Antibody swaps against a DUF1653 domain-containing protein

The surface we are looking at belongs to a DUF1653 domain-containing protein. It is built mostly from strands, with a short helix and some loops, and it mixes aromatic side chains with charged ones. Our binder, an antibody Fv, covers it mainly with the third heavy-chain loop, CDR-H3, and the light-chain loops CDR-L1 and CDR-L2. Nothing here is measured in a lab: both the structures and the effects of each change are computed.

The target: MNTREIKIGAKYRHFKGNEYLVLHVAKHSETLEEYVVYQALYGERGIWIRPLEMFLSMKEVEEKQVFRFEEIL

The starting antibody: VH: QVHLVQSGAEVKEPGSSVTVSCKASGGFSSIPALSWVRQAPGQGLEWMGGINRLLGTITSAQRFQGRVTFTADESTTTVYMDLSSLRSDDTAVYYCARVLLMKEGGDDNWEFLGLDSWGQGTLVTVSS VL: EIVMTQSPATLSLSSGERATLSCRASRSVSTDLAWYQQKPGQAPRLLIYDASFLQTGFSARFAGSGSGTEFTLTISSLQSEDSAIYYCQQSYDSDSITFGQGTKVEIK

This is the structural model for those sequences.
């Protein structure tokens, strides 16, 4: 369980290695669920959304817990 | 909102083929991929494969390779499952379902999260 | 192929009791696990995705946990509408999706 807060404007690295820029946090107009709006820093630099809780969640990689997206300082 | 409407029930002879259709009544814009899952009477769920419309790829579960074909018609927003060489143990309810996909980034990396919208199911009965 | 094994086959409990359903994978599936609820005569409904995230429209009485090879679905105060068969499903190998055989939950 993590308690991280999203940093709008910060860069994040996905556990598979690709990097993203967090642009905003938006709410779904019907459910009020929060979504991270983020942009790929590779390829065509597409803009994506996913649930905030999932963006900040953990994954298991080779029996270790890692951040799904880790802030790049 | 995704709404998947399947074709009606079918009764088939052994050795024949069946086509089950799955129409996205609201169109394909929110359906990047579809899977097919079947369920024999009183049994569990069995993934058959599906189509990824964004990548243009088709995947069939190994046990159905050679017998199952998936196609999509973009103009009618309909996906088809064709199963050939039918046997009595192919009697089942056949479901189509939207894949909840999440882009992981990278050129070909997509995360399959689950099947979040299901058609009503199509009973296919293969007589003995 | 990754084999998913659920236990118990049937859970028969009184209303208000806590239900605990187990799902084991034959090798690690990371957090790539979903749970489905299926009521008689209906299509399955996605309940939990990515091991622990509750799908919109389900009560917070449902909770998923686990990673790797061992996963749990918990129903904290069993209600009559929770009577159903529950399936787990791995998508770690997205070219060979597999389901568990199901756990039937029934109210005595």
């Amino acid at each position: 369980m993590n308690t991280r807060e999203i940093k709008i404007g910060a860069k994040y690295r996905h556990f598979k290695g690709n990097e993203y820029l967090v642009l905003h946090v938006a709410k779904h107009s019907e459910t009020l669920e929060e979504y991270v709006v983020y942009q790929a820093l590779y390829g065509e630099r597409g803009i994506w959304i996913r649930p905030l809780e999932m963006f900040l969640s953990m994954k298991e990689v080779e029996e270790k817990q890692v951040f799904r997206f880790e802030e790049i300082l | 909102q995704v709404h998947l409407v399947q074709s009606g029930a079918e009764v088939k002879e052994p050795g024949s083929s069946v086509t089950v259709s799955c129409k996205a009544s609201g169109g394909f814009s929110s359906i990047p991929a579809l899977s097919w899952v079947r369920q024999a009477p009183g049994q569990g769920l069995e993934w058959m494969g599906g189509i990824n419309r964004l990548l243009g790829t088709i995947t069939s579960a190994q046990r159905f390779q050679g017998r199952v074909t998936f196609t999509a018609d973009e103009s009618t927003t309909t996906v088809y499952m064709d199963l050939s060489s039918l046997r009595s143990d192919d009697t089942a309810v056949y479901y189509c379902a939207r894949v909840l996909l999440m882009k992981e980034g990278g050129d070909d990396n997509w995360e399959f999260l689950g099947l979040d919208s299901w058609g009503q199911g199509t009973l296919v009965t293969v007589s003995s | 192929e990754i084999v998913m094994t659920q236990s118990p086959a049937t859970l028969s409990l009184s209303s208000g009791e806590r239900a605990t359903l187990s799902c084991r994978a034959s090798r690690s599936v990371s957090t790539d696990l979903a749970w489905y609820q299926q009521k008689p005569g209906q299509a399955p409904r996605l309940l939990i995705y990515d091991a622990s995230f509750l799908q919109t429209g389900f009560s917070a009485r449902f909770a998923g946990s686990g990673s790797g090879t061992e996963f749990t679905l918990t129903i904290s105060s069993l209600q009559s509408e929770d009577s159903a068969i529950y399936y787990c499903q791995q998508s770690y190998d997205s070219d060979s999706i597999t389901f568990g055989q199901g756990t039937k939950v029934e109210i005595k």

Antibody residues carry the prefix H: or L: for the heavy or light chain, and target residues carry none. Numbering runs sequentially along each chain, with no antibody scheme. At the start, CDR-H3 lies against His14, Tyr20, Trp48, Arg50 and Met54 and reaches Lys59 and Arg68. CDR-L2 covers the helix at Glu53 and Met54, while CDR-L1 meets Lys59 and Glu60. We compare each mutant with the template, meaning the best design so far.

1. We begin with glutamine in place of H:Glu104, phenylalanine in place of H:Leu113 and asparagine in place of L:Ser28. This mutant is predicted to bind worse. In the template's CDR-H3, H:Glu104 hydrogen-bonds to His14 and, through backbone, to Tyr20, and H:Leu113 rests on Met54. L:Ser28 only grazes Glu60. The mutant cannot be placed reliably, so we can only suspect the lost charge or the added bulk.

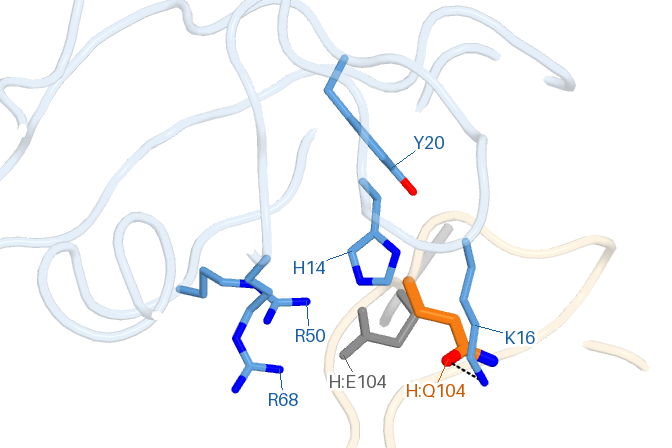
Glutamine in place of H:Glu104 near His14, Tyr20, Arg50 and Arg68, with the old side chain gray, the new one orange and the target blue. These views use one predicted model apiece and draw its polar contacts as dashes; the discussion ignores those that don't recur across predictions.

2. On the light chain, take lysine in place of L:Asp32, threonine in place of L:Asp50 and tryptophan in place of L:Phe53. The predicted effect is strongly negative. Both aspartates form salt bridges with Lys59, L:Asp50 also pairs with Arg68, and L:Phe53 covers Glu53, Met54 and Ser57. No dependable pose emerges, but removing acids and adding a base opposite a positive patch is a plausible cause.

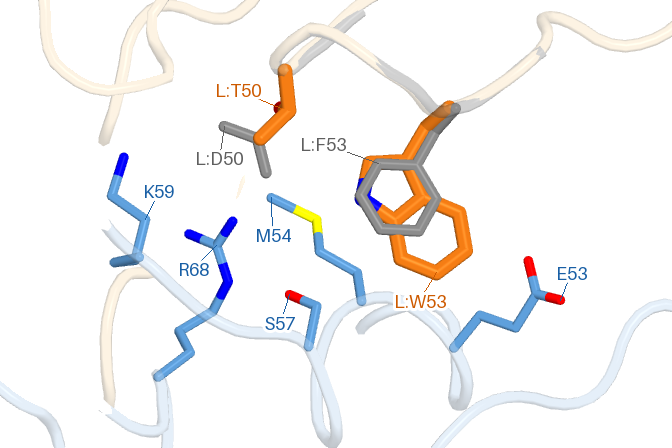
Tryptophan in place of L:Phe53 and threonine in place of L:Asp50, overlaid on the template's pose near Glu53, Met54, Lys59 and Arg68.

3. Arginine in place of H:Leu100, in CDR-H3, is predicted to improve binding. Neither side chain makes lasting contact with the target, so the contacts do not explain the gain. An effect on the loop's shape is possible, but that is a guess. H:Arg100 joins the template.

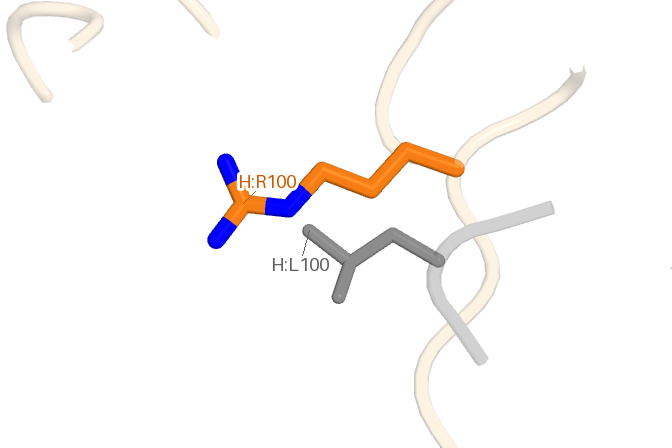
Arginine in place of H:Leu100, with no target residue near enough to draw.

4. Next come lysine in place of L:Ser30, asparagine in place of L:Thr31 and glycine in place of L:Phe53. Together they are predicted to destabilize the complex severely. L:Ser30 had hydrogen-bonded to the backbone of Glu60, L:Thr31 to Lys59, and L:Phe53 had leaned on the helix. The new arrangement is uncertain. Glycine leaves nothing to cover Met54, and lysine brings positive charge toward Lys59, so either could contribute.

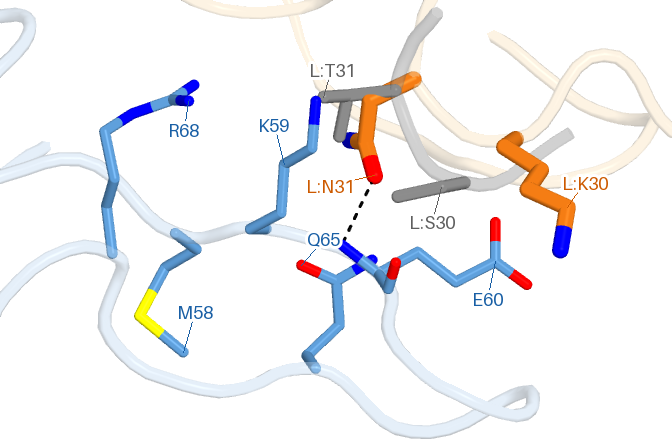
Asparagine in place of L:Thr31 and lysine in place of L:Ser30, near Lys59, Glu60, Gln65 and Arg68.

5. Now we have glutamine in place of H:Glu104, isoleucine in place of H:Gly105 and asparagine in place of L:Phe53. The mutant is predicted to bind far worse, and its position on the target is unresolved. In the template, H:Glu104 sits against His14 and H:Gly105 skims Tyr20 and Tyr42, where a branched side chain may not fit. Asparagine also offers Met54 a polar group where there was a greasy ring. We cannot separate these effects.

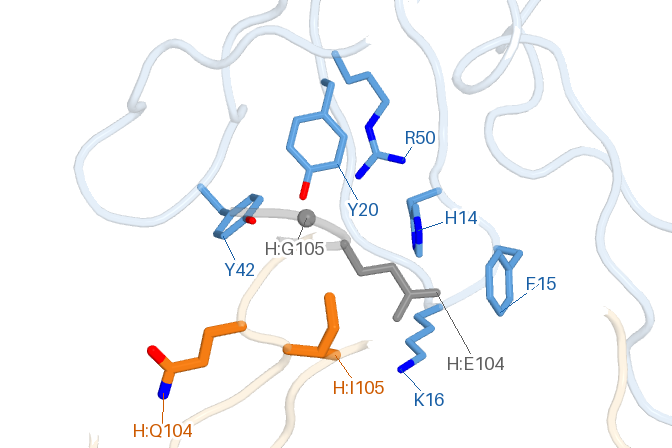
Glutamine in place of H:Glu104 and isoleucine in place of H:Gly105, overlaid on the template's pose near His14, Tyr20, Tyr42 and Arg50.

6. Methionine in place of H:Lys103 leaves predicted binding essentially unchanged. The lysine lies along Trp48 and makes a backbone hydrogen bond to Arg50, whereas the methionine here only brushes Trp48. Both have long, flexible carbon chains, and the result suggests that the positive charge is dispensable. We keep the template as it is.

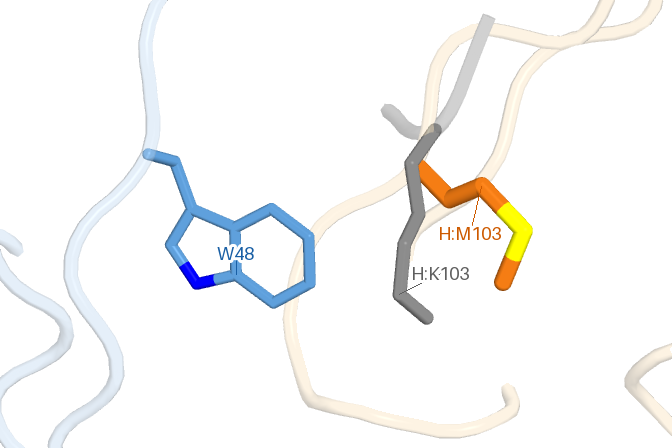
Methionine in place of H:Lys103, beside Trp48.

7. Consider histidine in place of H:Gly106, isoleucine in place of H:Asp107 and asparagine in place of L:Ser30. These are predicted to impair binding. The histidine keeps the backbone hydrogen bond to Tyr42 and settles against that residue, but the isoleucine loses the aspartate's faint touch there. L:Asn30 keeps the bond to the Glu60 backbone and fits more closely. Elsewhere, H:Glu104 shifts from His14 toward Tyr38 and Trp48, H:Met102 leaves Met54, and H:Lys103 loses its bond to Arg50. The local gains seem to come at the price of a displaced CDR-H3.

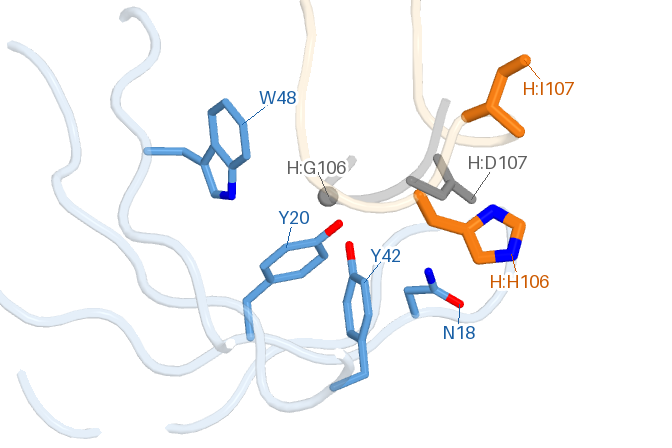
Histidine in place of H:Gly106 and isoleucine in place of H:Asp107, near Asn18, Tyr20, Tyr42 and Trp48.

8. This mutant combines methionine in place of H:Lys103, proline in place of H:Asp107 and asparagine in place of L:Ser30. It is predicted to bind far better. H:Met103 holds both Trp48 and the backbone bond to Arg50, H:Pro107 rests on Tyr42, and L:Asn30 adds closer contact to its bond with Glu60. H:Gly105 gains a backbone bond to Asn18, and L:Thr56 reaches the target's Thr31. Against that, H:Gly106 loses its bond to Tyr42, and the salt bridges from H:Glu111 to Arg68 and from L:Asp50 to Lys59 disappear. Proline suits an aromatic neighbor and can stiffen a loop, which makes it an attractive explanation, but it is never tested alone. All three swaps go into the template.

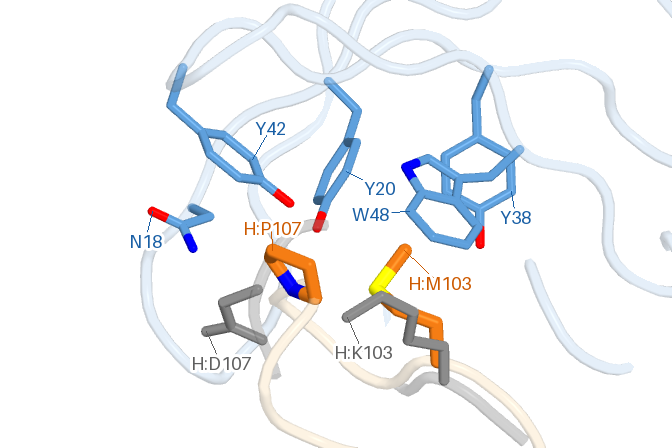
Methionine in place of H:Lys103 and proline in place of H:Asp107, near Tyr20, Tyr38, Tyr42 and Trp48.

9. With serine in place of H:Gly105, histidine in place of L:Asn30 and proline in place of L:Phe53, the predicted effect is sharply negative. The serine still meets His14 and Asn18, and the histidine still bonds to the Glu60 backbone, though less snugly. The proline hardly reaches Glu53, giving up the phenylalanine's cover of Met54 and Ser57. CDR-H3 gains hydrogen bonds to His14, Lys16 and Tyr42, yet H:Pro107 comes off Tyr42 and H:Trp110 comes off Trp48. Apparently the new polar contacts do not repay the lost nonpolar ones.

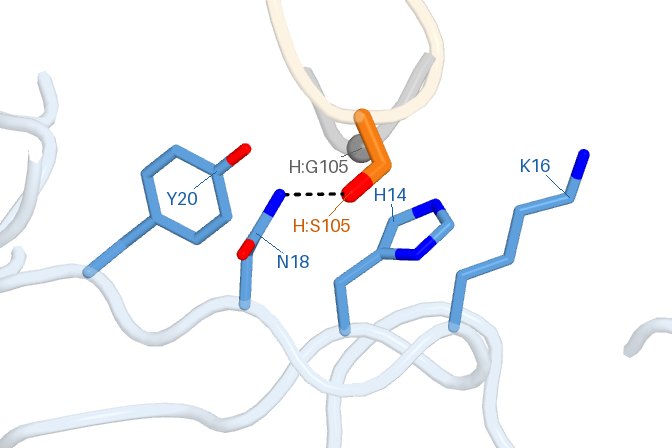
Serine in place of H:Gly105, near His14, Lys16, Asn18 and Tyr20.

10. Here we put glycine in place of H:Ala33, asparagine in place of L:Asp32 and alanine in place of L:Ser52. The set is predicted to stabilize the complex. Positions H:33 in CDR-H1 and L:52 in CDR-L2 have no consistent target contact before or after, and L:Asn32 trades a salt bridge with Lys59 for a glancing touch. The contacts offer no reason for the gain, though they suggest that this salt bridge is expendable. We carry all three forward.

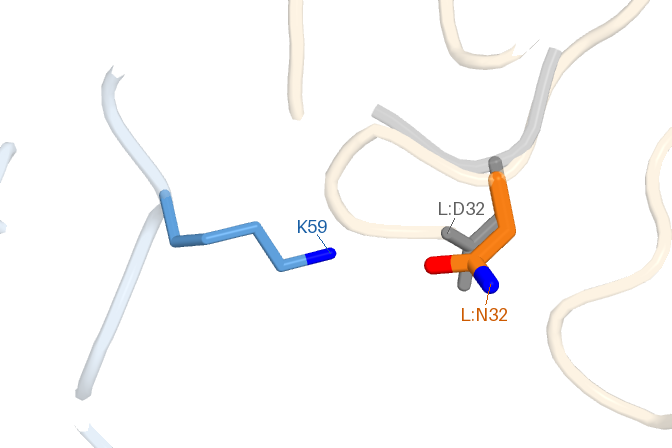
Asparagine in place of L:Asp32, beside Lys59.

11. Tryptophan in place of H:Asn109 is predicted to impair binding. The asparagine only grazes Lys16, while the large ring spreads over His14, Phe15 and Lys16. New backbone bonds link H:Glu104 to His14 and Arg50, and H:Gly105 to Tyr20, but H:Pro107 loses Tyr42. The ring may be pulling CDR-H3 out of a better arrangement, so more contact need not mean a better design.

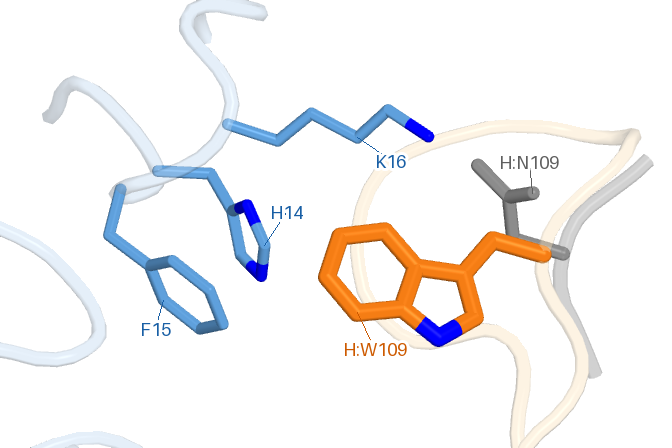
Tryptophan in place of H:Asn109, near His14, Phe15 and Lys16.

12. Arginine in place of L:Thr31 is predicted to destabilize the complex greatly. The threonine's hydrogen bond to Lys59 is gone, and the new positive charge sits close to Arg68. H:Leu113 also leaves Met54, although L:Tyr49 moves onto it and H:Glu111 pairs with Lys59. This swap comes alone, and repulsion from the target's basic patch is the likeliest reading.

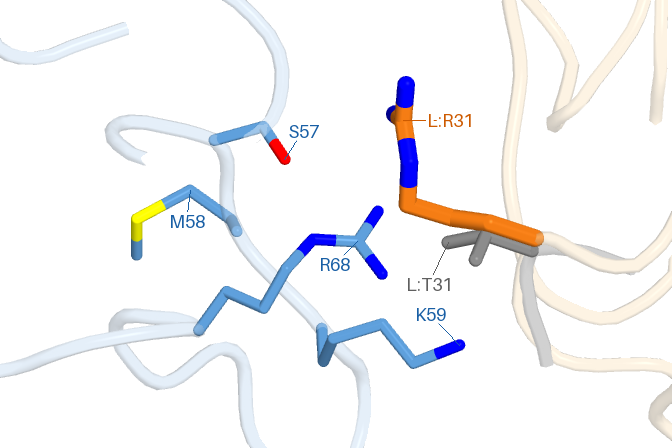
Arginine in place of L:Thr31, near Ser57, Met58, Lys59 and Arg68.

13. We turn to glutamine in place of H:Met102, threonine in place of L:Ser28 and glutamate in place of L:Asp50. The mutant is predicted to bind worse. Glutamine still lies against Arg50 and Met54, but is a more polar partner for them. Threonine loses the hydrogen bond that L:Ser28 makes to Glu60 in this template. The longer glutamate bridges Lys59 as well as Arg68, but yields its contact with Met54 to L:Tyr49, and H:Glu104 loses its close fit against Arg68. The extra salt bridge seems not to offset these changes.

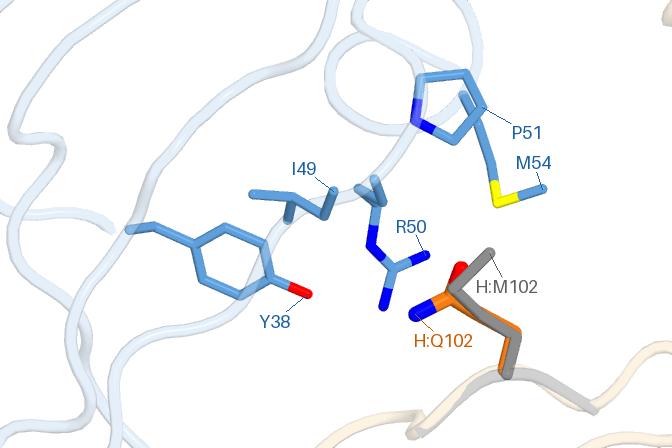
Glutamine in place of H:Met102, near Tyr38, Arg50, Pro51 and Met54.

14. For serine in place of H:Gly106, asparagine in place of L:Thr31 and leucine in place of L:Phe53, the predicted effect is about neutral. Serine, like glycine, only skims Asn18, Tyr20 and Tyr42. Asparagine lies against Lys59 and hydrogen-bonds to the Glu60 backbone instead. Leucine covers Glu53 and Met54 as phenylalanine does, suggesting that a medium-sized hydrophobic group is enough. Other contacts trade off: H:Pro107 reaches Trp48, for example, while L:Ser28 lets go of Glu60. The template stays.

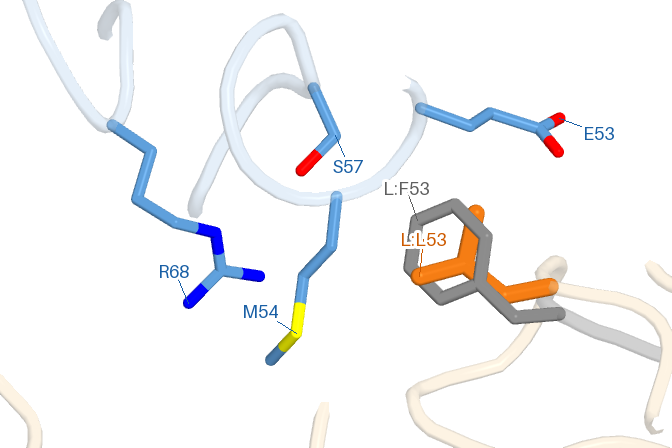
Leucine in place of L:Phe53, near Glu53, Met54, Ser57 and Arg68.

15. Methionine in place of H:Glu104 is predicted to impair binding severely. In this template the glutamate hydrogen-bonds to His14, nestles against Phe15, and forms salt bridges with Arg50 and Arg68. Methionine has similar reach but no charge, and the mutant finds no trustworthy placement. Since nothing else changes, this is our clearest evidence that the site wants an acid.

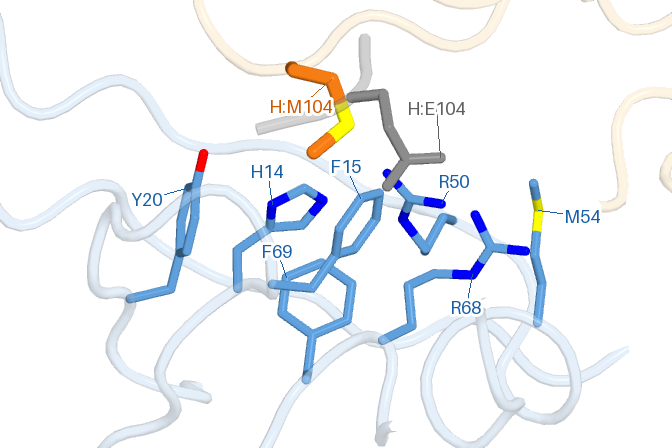
Methionine in place of H:Glu104, overlaid on the template's pose near His14, Phe15, Arg50 and Arg68.

16. Take tyrosine in place of H:Glu104, phenylalanine in place of H:Leu113 and aspartate in place of L:Thr31. This combination is predicted to bind much worse, and its pose is in doubt. Tyrosine can hydrogen-bond but cannot replace the charge between the target's arginines, which may be explanation enough. We therefore learn little about altering the contact of H:Leu113 with Met54, or that of L:Thr31 with Lys59.

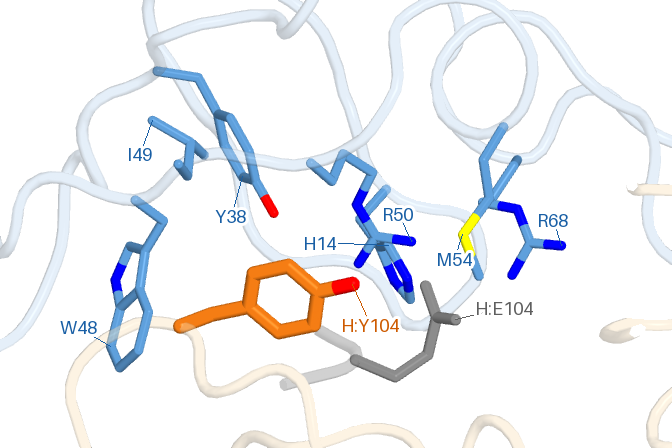
Tyrosine in place of H:Glu104, overlaid on the template's pose near His14, Trp48, Arg50 and Arg68.

17. Now put valine in place of H:Gly105, phenylalanine in place of L:Tyr49 and histidine in place of L:Asp50. The predicted effect is heavily negative. The glycine makes a backbone bond to Asn18, the framework tyrosine lightly touches Glu33, Pro51 and Met54, and the aspartate contacts Met54 while pairing with Arg68. Without a reliable model of the mutant, crowding at the loop and loss of the acid both remain candidates.

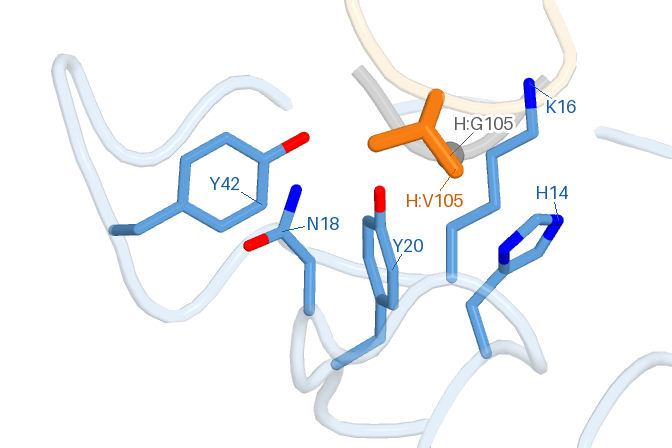
Valine in place of H:Gly105, near His14, Asn18, Tyr20 and Tyr42.

The best design overall is mutant 10, which is predicted to bind far better than the starting antibody and has a confidently modelled interface. It carries H:Gly33, H:Arg100, H:Met103, H:Pro107, L:Asn30, L:Asn32 and L:Ala52.

Its sequence: VH: QVHLVQSGAEVKEPGSSVTVSCKASGGFSSIPGLSWVRQAPGQGLEWMGGINRLLGTITSAQRFQGRVTFTADESTTTVYMDLSSLRSDDTAVYYCARVRLMMEGGPDNWEFLGLDSWGQGTLVTVSS VL: EIVMTQSPATLSLSSGERATLSCRASRSVNTNLAWYQQKPGQAPRLLIYDAAFLQTGFSARFAGSGSGTEFTLTISSLQSEDSAIYYCQQSYDSDSITFGQGTKVEIK

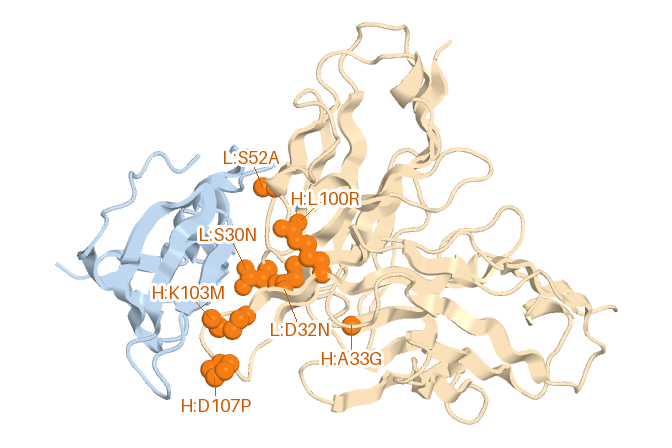
The whole final complex, with the target pale blue, the antibody pale orange and the side chains that differ from the start as orange spheres.

So what does this target want? The predictions favor, above all, glutamate at H:104, facing His14, Arg50 and Arg68. Next to it they favor glycine at H:105, and aspartate at L:50 as another partner for Arg68, though replacements at those positions only ever come with other swaps.

They also favor nonpolar cover on two patches. H:Met103, H:Pro107 and H:Trp110 lie over Tyr20, Tyr42 and Trp48, while H:Met102, H:Leu113 and L:Phe53 surround Met54, with leucine apparently acceptable at L:53. Along Lys59 and Glu60, small neutral hydrogen-bonding side chains do well, as in L:Ser28, L:Asn30 and L:Thr31. H:Arg100 helps too, for reasons the contacts do not reveal.

The predictions argue against removing the acid at H:104, bringing positive charge toward Arg68 from L:31, and putting a large ring at H:109. Less firmly, they discourage uncovering Met54, or adding hydrogen bonds and salt bridges at the cost of the nonpolar fit.